Notes on a minibinder against a Bacteroidota ABC transporter ATPase

An arginine in a loop of the target sits at the heart of this site, offering a positive charge among nearby leucine and tryptophan side chains. The target is an ABC transporter ATPase from Bacteroidota, possibly just one domain of it, and the binder is a helical protein of 92 residues. All structures and effects on binding here come from computation, not experiment.

Target sequence: MSRVWAYIISKNLSTEELNSLKQAGINFVTGWTAHEQQLTASFEIFKDKIIIVKVNEDVTGASGCSIDKLTRFIKDAEKQFSIELLNRLLVAYKNNDDVEIVHSSKIKELLSENKISENTSVYNTSILTQSELNNWEQPLKETWLNKYLVKSN

Starting binder: DEDDEELAEKYLEQVNEYEKKLEDGEDETFARILDSLVQVFFFLGIKKEDGEYFFGKLLQAKTEAEFIKVLREIEKKYPKFSSEPYEKVLSQ

Folding the sequences together gives this model.
Amino acid sequence: MSRVWAYIISKNLSTEELNSLKQAGINFVTGWTAHEQQLTASFEIFKDKIIIVKVNEDVTGASGCSIDKLTRFIKDAEKQFSIELLNRLLVAYKNNDDVEIVHSSKIKELLSENKISENTSVYNTSILTQSELNNWEQPLKETWLNKYLVKSN
Amino acid sequence: DEDDEELAEKYLEQVNEYEKKLEDGEDETFARILDSLVQVFFFLGIKKEDGEYFFGKLLQAKTEAEFIKVLREIEKKYPKFSSEPYEKVLSQ
Repeated sequence: MSRVWAYIISKNLSTEELNSLKQAGINFVTGWTAHEQQLTASFEIFKDKIIIVKVNEDVTGASGCSIDKLTRFIKDAEKQFSIELLNRLLVAYKNNDDVEIVHSSKIKELLSENKISENTSVYNTSILTQSELNNWEQPLKETWLNKYLVKSN
Repeated sequence: DEDDEELAEKYLEQVNEYEKKLEDGEDETFARILDSLVQVFFFLGIKKEDGEYFFGKLLQAKTEAEFIKVLREIEKKYPKFSSEPYEKVLSQ
């Protein structure tokens, strides 16, 4: 079973900032151990908007202490780049081939302007496993954001 | 406002606060499970009173055993909810 962590990047980073974040993430997973055993892990930034960390637990499983180190890395990255990575009120939605990040308070406005709809794909960043990541796109109407939908045409 | 339509945002704000208060040597596993549960509570149609009760107990849990006990209480009352995926991520 592969463990997965997803973190929405709160604002657009420059190419230089993204490269720095990618390098820091690669350095982190390269040195990331559990019980002094190297974790089989990866760090990537999906569409420059969402950090995805994975551990293949069929090799060596993550421990509580190893997960503490990930949390510390994430909080250090928030400070280094002046971003939020732990804000659950941020929403990532699919816009053609791009990913857009907005605060949930903007969803009603975007719906009223027809910039998104009930069928817009939202990325579920609350996923915990690779199996959930394989199906992390969900129509907006099937998420808690359903509350912003207007019943009339 | 405390109606059903605003509960998800309230719970997610509580998760944000929980994660920001994590000290060195603590991991975010409880926070990630809490985040996942906000979506699950919405889809299962958990009654407002039950959602407030269970989410409050989960936020107060100090150990994995206490957290798992609450997850199993949810499963007993709402059989479509499964605690097993969360128990697996909580296991050392």

That arginine is target Arg88, and at the start it forms salt bridges with binder Glu19, Glu28 and Asp35. Binder helices 1 and 2 supply most of the interface, while helix 5 rests against target Leu128. Every swap is in the binder, and each variant is built from and compared with the reference, the best design so far.

Swapping Asp27 to Ile in helix 2 is predicted to diminish binding. The aspartate lies against target Ile67, but the isoleucine finds no lasting partner, and binder Glu28 loses its hydrogen bond to target Tyr7. A hydrophobic side chain may be poorly suited here if it cannot bury itself. The starting design remains the reference.

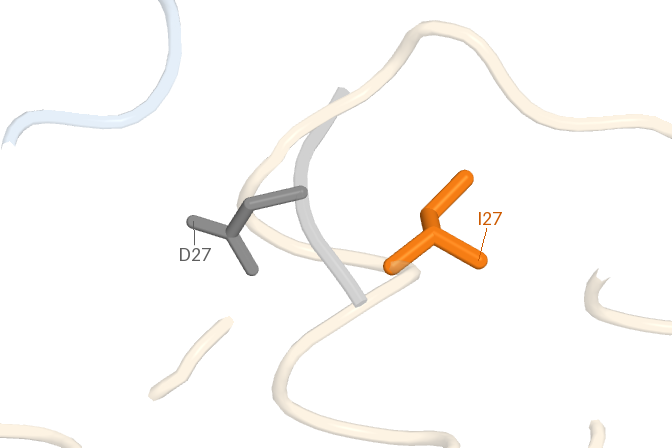
Asp27 to Ile, with the old binder overlaid on the new pose, the old side chain gray and the new one orange; target residues, blue in close-ups, are too distant to appear. Dashes in these pictures mark polar contacts in a single prediction; some don't hold up in repeat predictions, and the text doesn't count them.

Asp35 to Glu, also in helix 2, leaves predicted binding about the same. The longer acid keeps the salt bridge with target Arg88 and still touches target Ser126, though without the hydrogen bond. The charge may matter more than the exact reach. The swap is not kept.

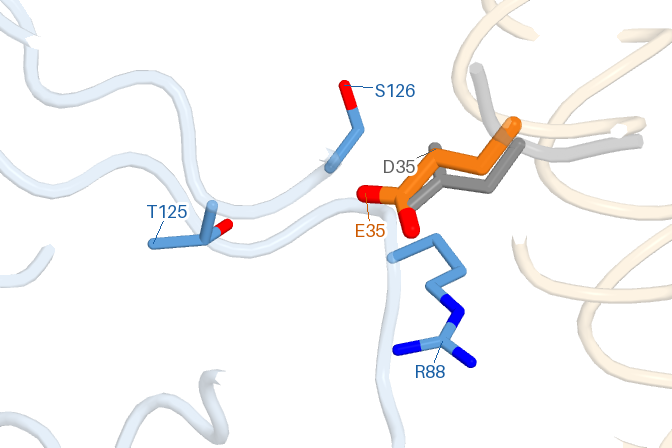
Asp35 to Glu beside target Arg88, Thr125 and Ser126.

With Val89 to Ile in helix 5, the modelled interaction gets stronger. Valine touches target Leu128, and isoleucine keeps that contact while also reaching target Arg3. Its extra carbon probably fills the space between them more closely. This variant becomes the reference.

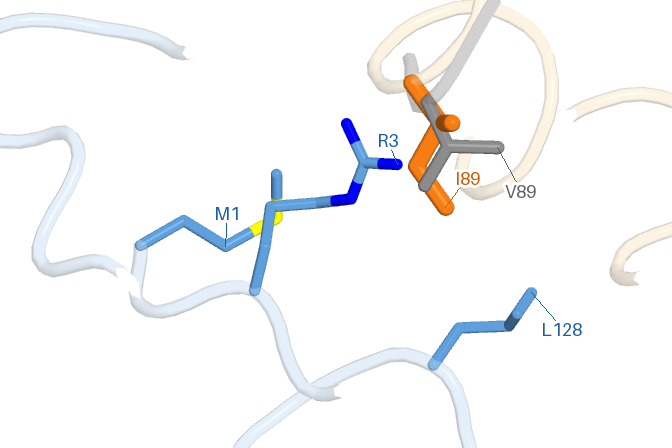
Val89 to Ile with target Met1, Arg3 and Leu128.

Thr29 to Lys, Arg32 to Val and Ile89 to Tyr together bring a large predicted loss. In the reference, helix 2 lays Arg32 against target Trp5 and hydrogen bonds it to the backbone of target Ala6, while Thr29 only grazes the surface. A valine side chain cannot make that bond, and tyrosine may be too bulky beside target Leu128. The variant has no reliably modelled position on the target, so these remain guesses, and it is dropped.

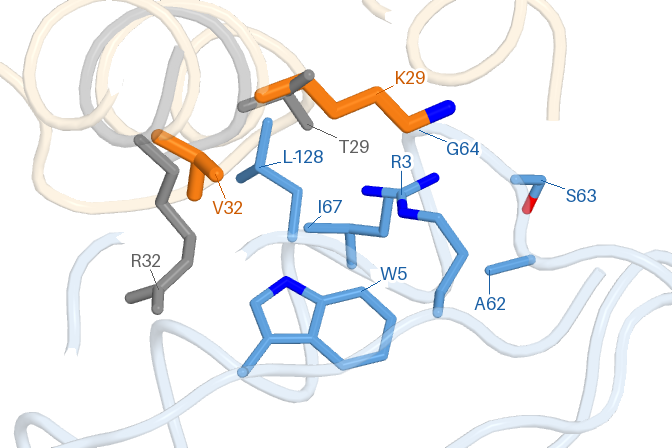
Arg32 to Val and Thr29 to Lys, overlaid on the reference pose near target Arg3, Trp5, Ile67 and Leu128.

Combining Leu22 to Ser, Arg32 to Asp and Lys88 to Glu is predicted to diminish binding sharply. Binder Leu22, in a loop, hardly meets the target, and binder Lys88, in helix 5, has no stable contact. That makes the replacement of Arg32 by a short acid the likeliest cause, although no dependable complex emerges to show it. The reference stands.

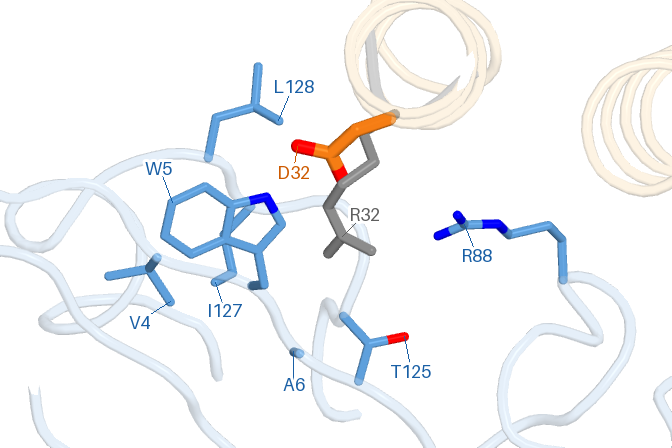
Arg32 to Asp, placed in the reference pose among target Trp5, Ala6, Arg88 and Leu128.

The modelled interaction gets much weaker with Glu13 to Tyr in helix 1 plus Glu26 to Asn and Thr29 to Ile in helix 2. Glu13 rests on target Leu89, which the tyrosine only brushes. Asn26 loses the light contact with target Asp68 and Thr71, Ile29 merely skims target Arg3, and binder Asp27 leaves target Ile67 and Asp68. Both helices seem to fit less well, and none of the swaps is kept.

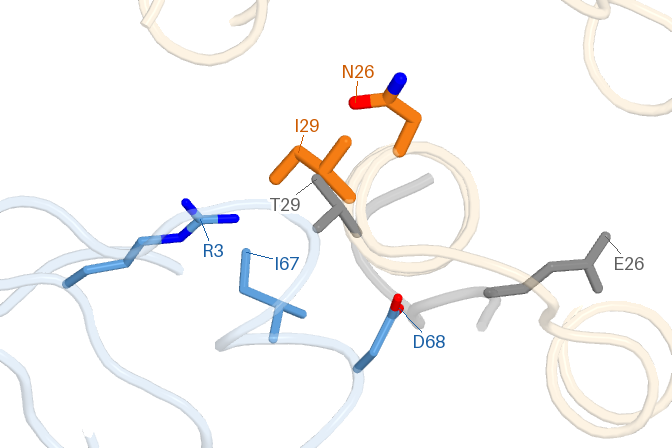
Thr29 to Ile and Glu26 to Asn near target Arg3, Ile67 and Asp68.

Pairing Gly25 to Arg with Ile89 to Glu gives a large predicted loss. The backbone of Gly25, in helix 2, hydrogen bonds to target Asp68, a close approach that arginine might obstruct. Glutamate would put a charge against hydrophobic target Leu128. Either could be responsible, but the binder's placement is too uncertain to tell, and the pair is set aside.

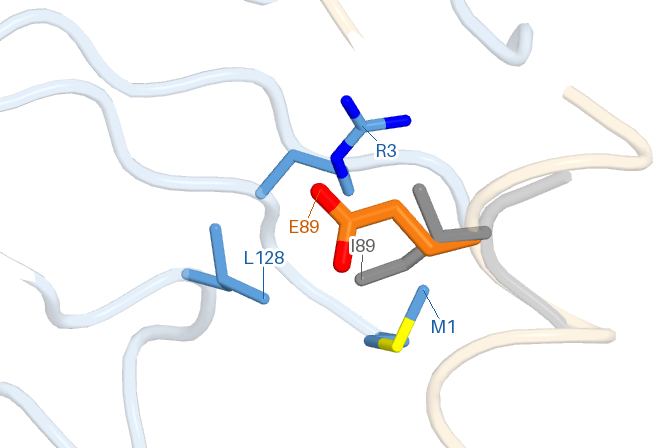
Ile89 to Glu, overlaid on the reference pose with target Met1, Arg3 and Leu128.

Leu12 to His with Phe42 to Pro is predicted to diminish binding greatly. Leu12 in helix 1 nestles among target Arg88, Leu89 and Trp144, and Phe42 in helix 2 covers target Thr143, Trp144 and Asn146. Histidine is more polar than leucine, while proline removes the aromatic ring and can distort a helix. Both plausibly spoil the packing around that tryptophan, though the variant yields no trustworthy arrangement. Neither carries forward.

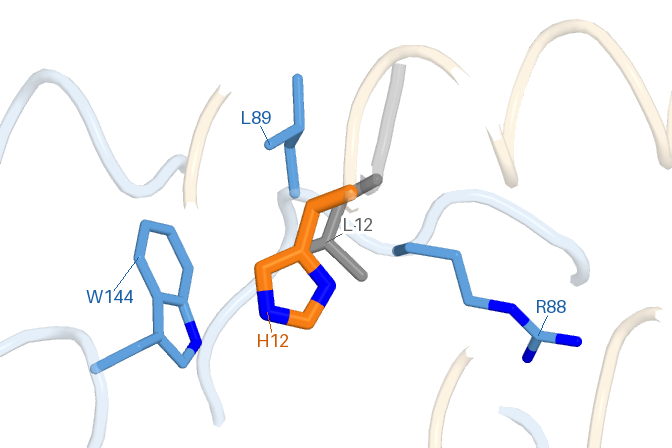
Leu12 to His with target Arg88, Leu89 and Trp144.

After Glu26 to Gln and Arg32 to Ser, the modelled interaction gets weaker. Position 26 stays marginal, now grazing target Gly64. Serine gives up the arginine's contact with target Trp5 and its hydrogen bond to target Ala6. Removing a positive charge near target Arg88 apparently does not compensate, although the two swaps are not separated. The reference is unchanged.

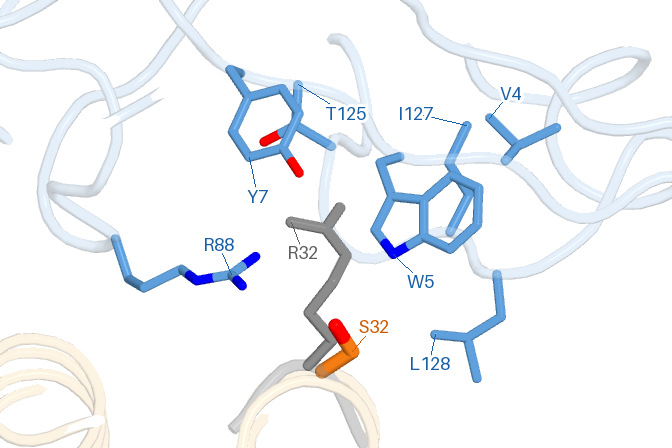
Arg32 to Ser among target Val4, Trp5, Arg88 and Leu128.

A large predicted loss follows Glu13 to Met, Gly25 to Tyr and Thr29 to Leu. These put hydrophobic side chains where the reference meets target Leu89, Asp68 and Ile67. Tyrosine may crowd the close backbone approach at position 25, but without a credible bound structure the contacts cannot settle the cause. The variant is discarded.

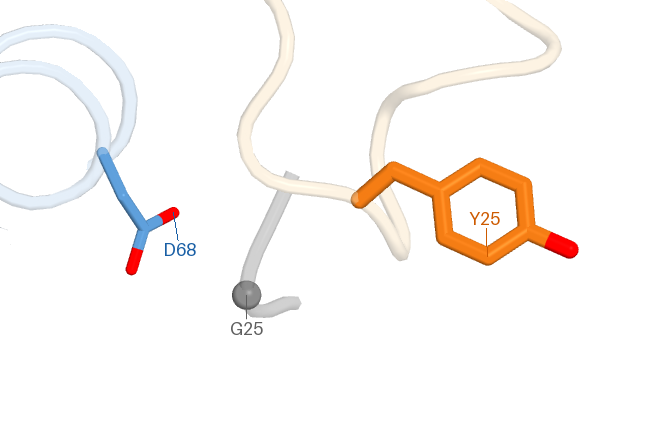
Gly25 to Tyr, set in the reference pose beside target Asp68.

Lys20 to Arg, Asp27 to Glu and Gly45 to Asp are together predicted to boost binding. Lys20 in helix 1 has no regular partner, whereas arginine forms a salt bridge with target Glu78 and lies against target Leu86. Glu27 gives up the aspartate's contacts with target Ile67 and Asp68, and loop position 45 has no lasting contact before or after. Arg20 is the most plausible contributor, though it is not tested alone. All three swaps enter the reference.

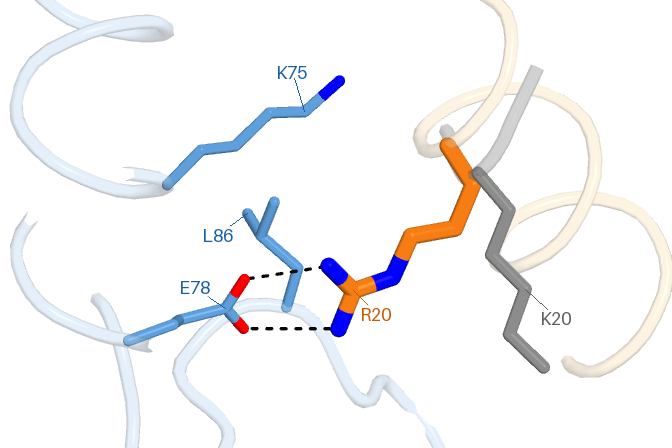
Lys20 to Arg with target Lys75, Glu78 and Leu86.

With Asp3 to Ser in helix 1, and Glu64 to Lys and Ala65 to Glu in helix 4, the modelled interaction gets far weaker. None of these positions holds the target in either design, so their own contacts offer no explanation. The binder shifts, however, and its Ala8 and Glu9 come away from target Trp144, which suggests an indirect effect. The swaps are dropped.

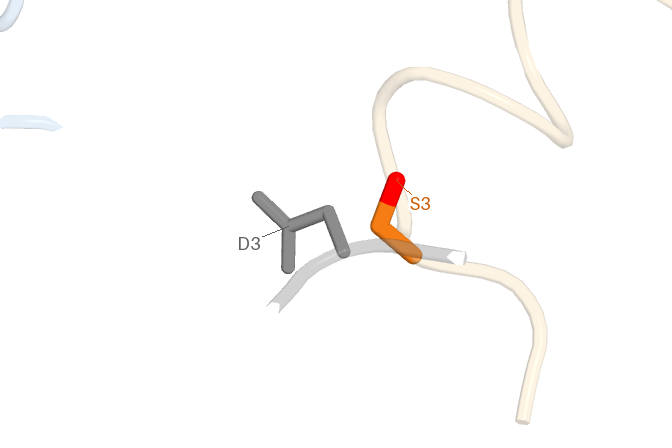
Asp3 to Ser, with the old binder overlaid on the new pose and no target residue near enough to draw.

Leu22 to Ala and Gln39 to Lys yield a predicted gain. Loop position 22 still only skims target Lys75. In helix 2, Gln39 hydrogen bonds to target Gln138 and touches Thr143, while the lysine instead bonds to target Ser126 and lies along Trp144. A long hydrocarbon stem with a polar tip seems to suit this aromatic ring and hydroxyl, though the alanine may also contribute. Both swaps carry forward.

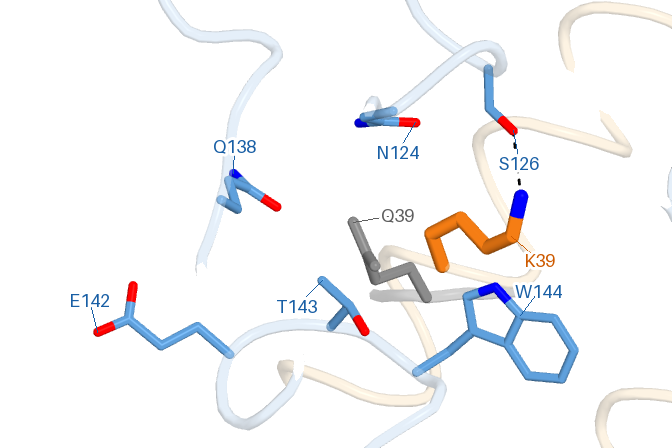
Gln39 to Lys among target Ser126, Gln138, Thr143 and Trp144.

Asp4 to Glu in helix 1 makes essentially no difference to predicted binding. The aspartate has only a glancing contact with target Lys147 and the glutamate has no persistent one, so little seems to be at stake. The reference keeps Asp4.

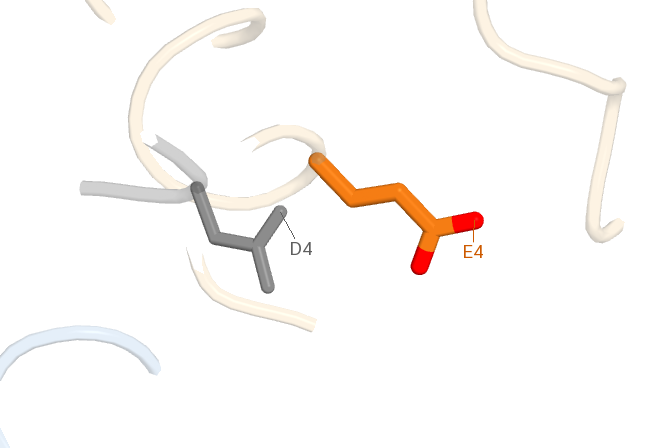
Asp4 to Glu, with no target residue within drawing range.

Gly25 to Met, Arg32 to Phe and Asp35 to Trp, all in helix 2, are predicted to diminish binding severely. Methionine gains packing against target Ser63, Gly64 and Ile67, and phenylalanine trades target Trp5 for Leu128. Tryptophan still touches target Arg88 but cannot form the salt bridge, and binder Lys39 loses its bond to target Ser126. The added hydrophobic contact apparently fails to replace these polar pairings. The reference holds.

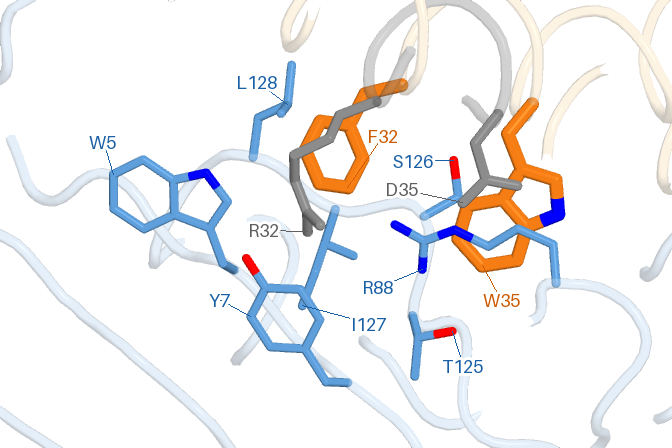
Arg32 to Phe and Asp35 to Trp with target Trp5, Arg88, Ser126 and Leu128.

The modelled interaction gets stronger with Asp1 to Ser and Leu37 to Val. Asp1, at the binder's N terminus, has no settled contact, whereas Ser1 makes a backbone-to-backbone hydrogen bond with target Lys147. Binder Asp4 and the backbone of binder Phe42 also engage that lysine. Position 37 in helix 2 stays off the target but could alter how the helices sit, so the credit cannot be divided. Both swaps are kept.

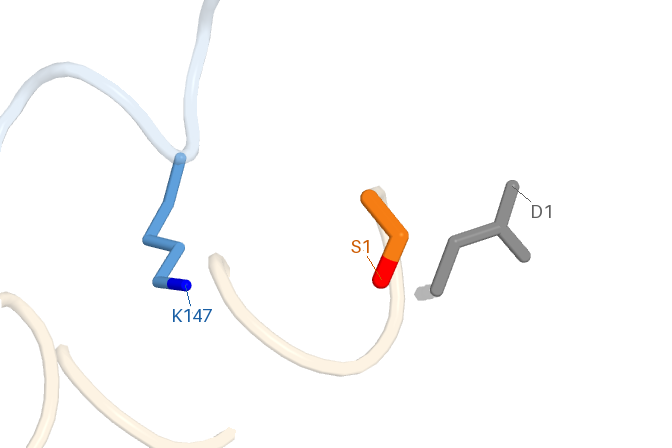
Asp1 to Ser beside target Lys147.

This variant is the best design overall, with a confidently modelled interface and a large predicted gain over the start. It carries Asp1 to Ser, Lys20 to Arg, Leu22 to Ala, Asp27 to Glu, Leu37 to Val, Gln39 to Lys, Gly45 to Asp and Val89 to Ile. In this complex, binder Asp45 also forms a salt bridge with target Lys147.

Final binder: SEDDEELAEKYLEQVNEYERKAEDGEEETFARILDSVVKVFFFLDIKKEDGEYFFGKLLQAKTEAEFIKVLREIEKKYPKFSSEPYEKILSQ

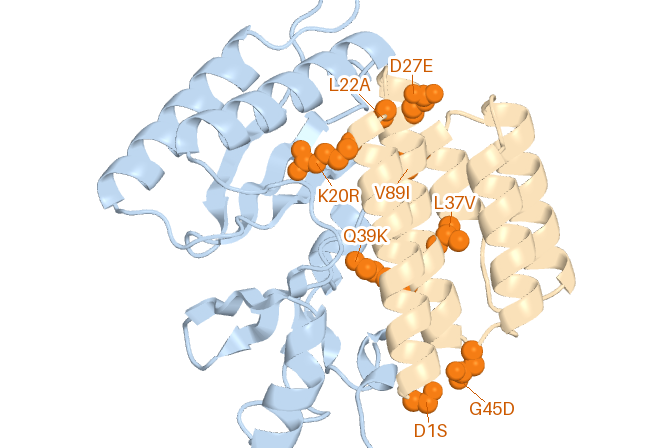
The whole final complex, with the target pale blue, the binder pale orange and side chains that differ from the start as orange spheres.

The predictions favor a binder that meets target Arg88 with acids at positions 19 and 35, supported by hydrogen bonds from binder Asn16. Around this polar centre they favor hydrophobic packing: binder Leu12 against target Leu89 and Trp144, phenylalanines at 42 and 43 along the target's Glu142 to Lys147 stretch, and binder Tyr86 and Ile89 on target Leu128. Long basic side chains appear to suit binder positions 20, 32 and 39, where they both pack and make polar bonds. Of the gains, only isoleucine at 89 is isolated by a single swap.

The predictions disfavor isoleucine at binder position 27. They also disfavor combinations that replace binder Arg32 or Glu13, enlarge Gly25, remove the acid at 35, put glutamate or tyrosine at 89, or disturb Leu12 and Phe42, although each swap's share is unresolved. Positions away from the target need care too, since swaps there can shift the whole modelled interface.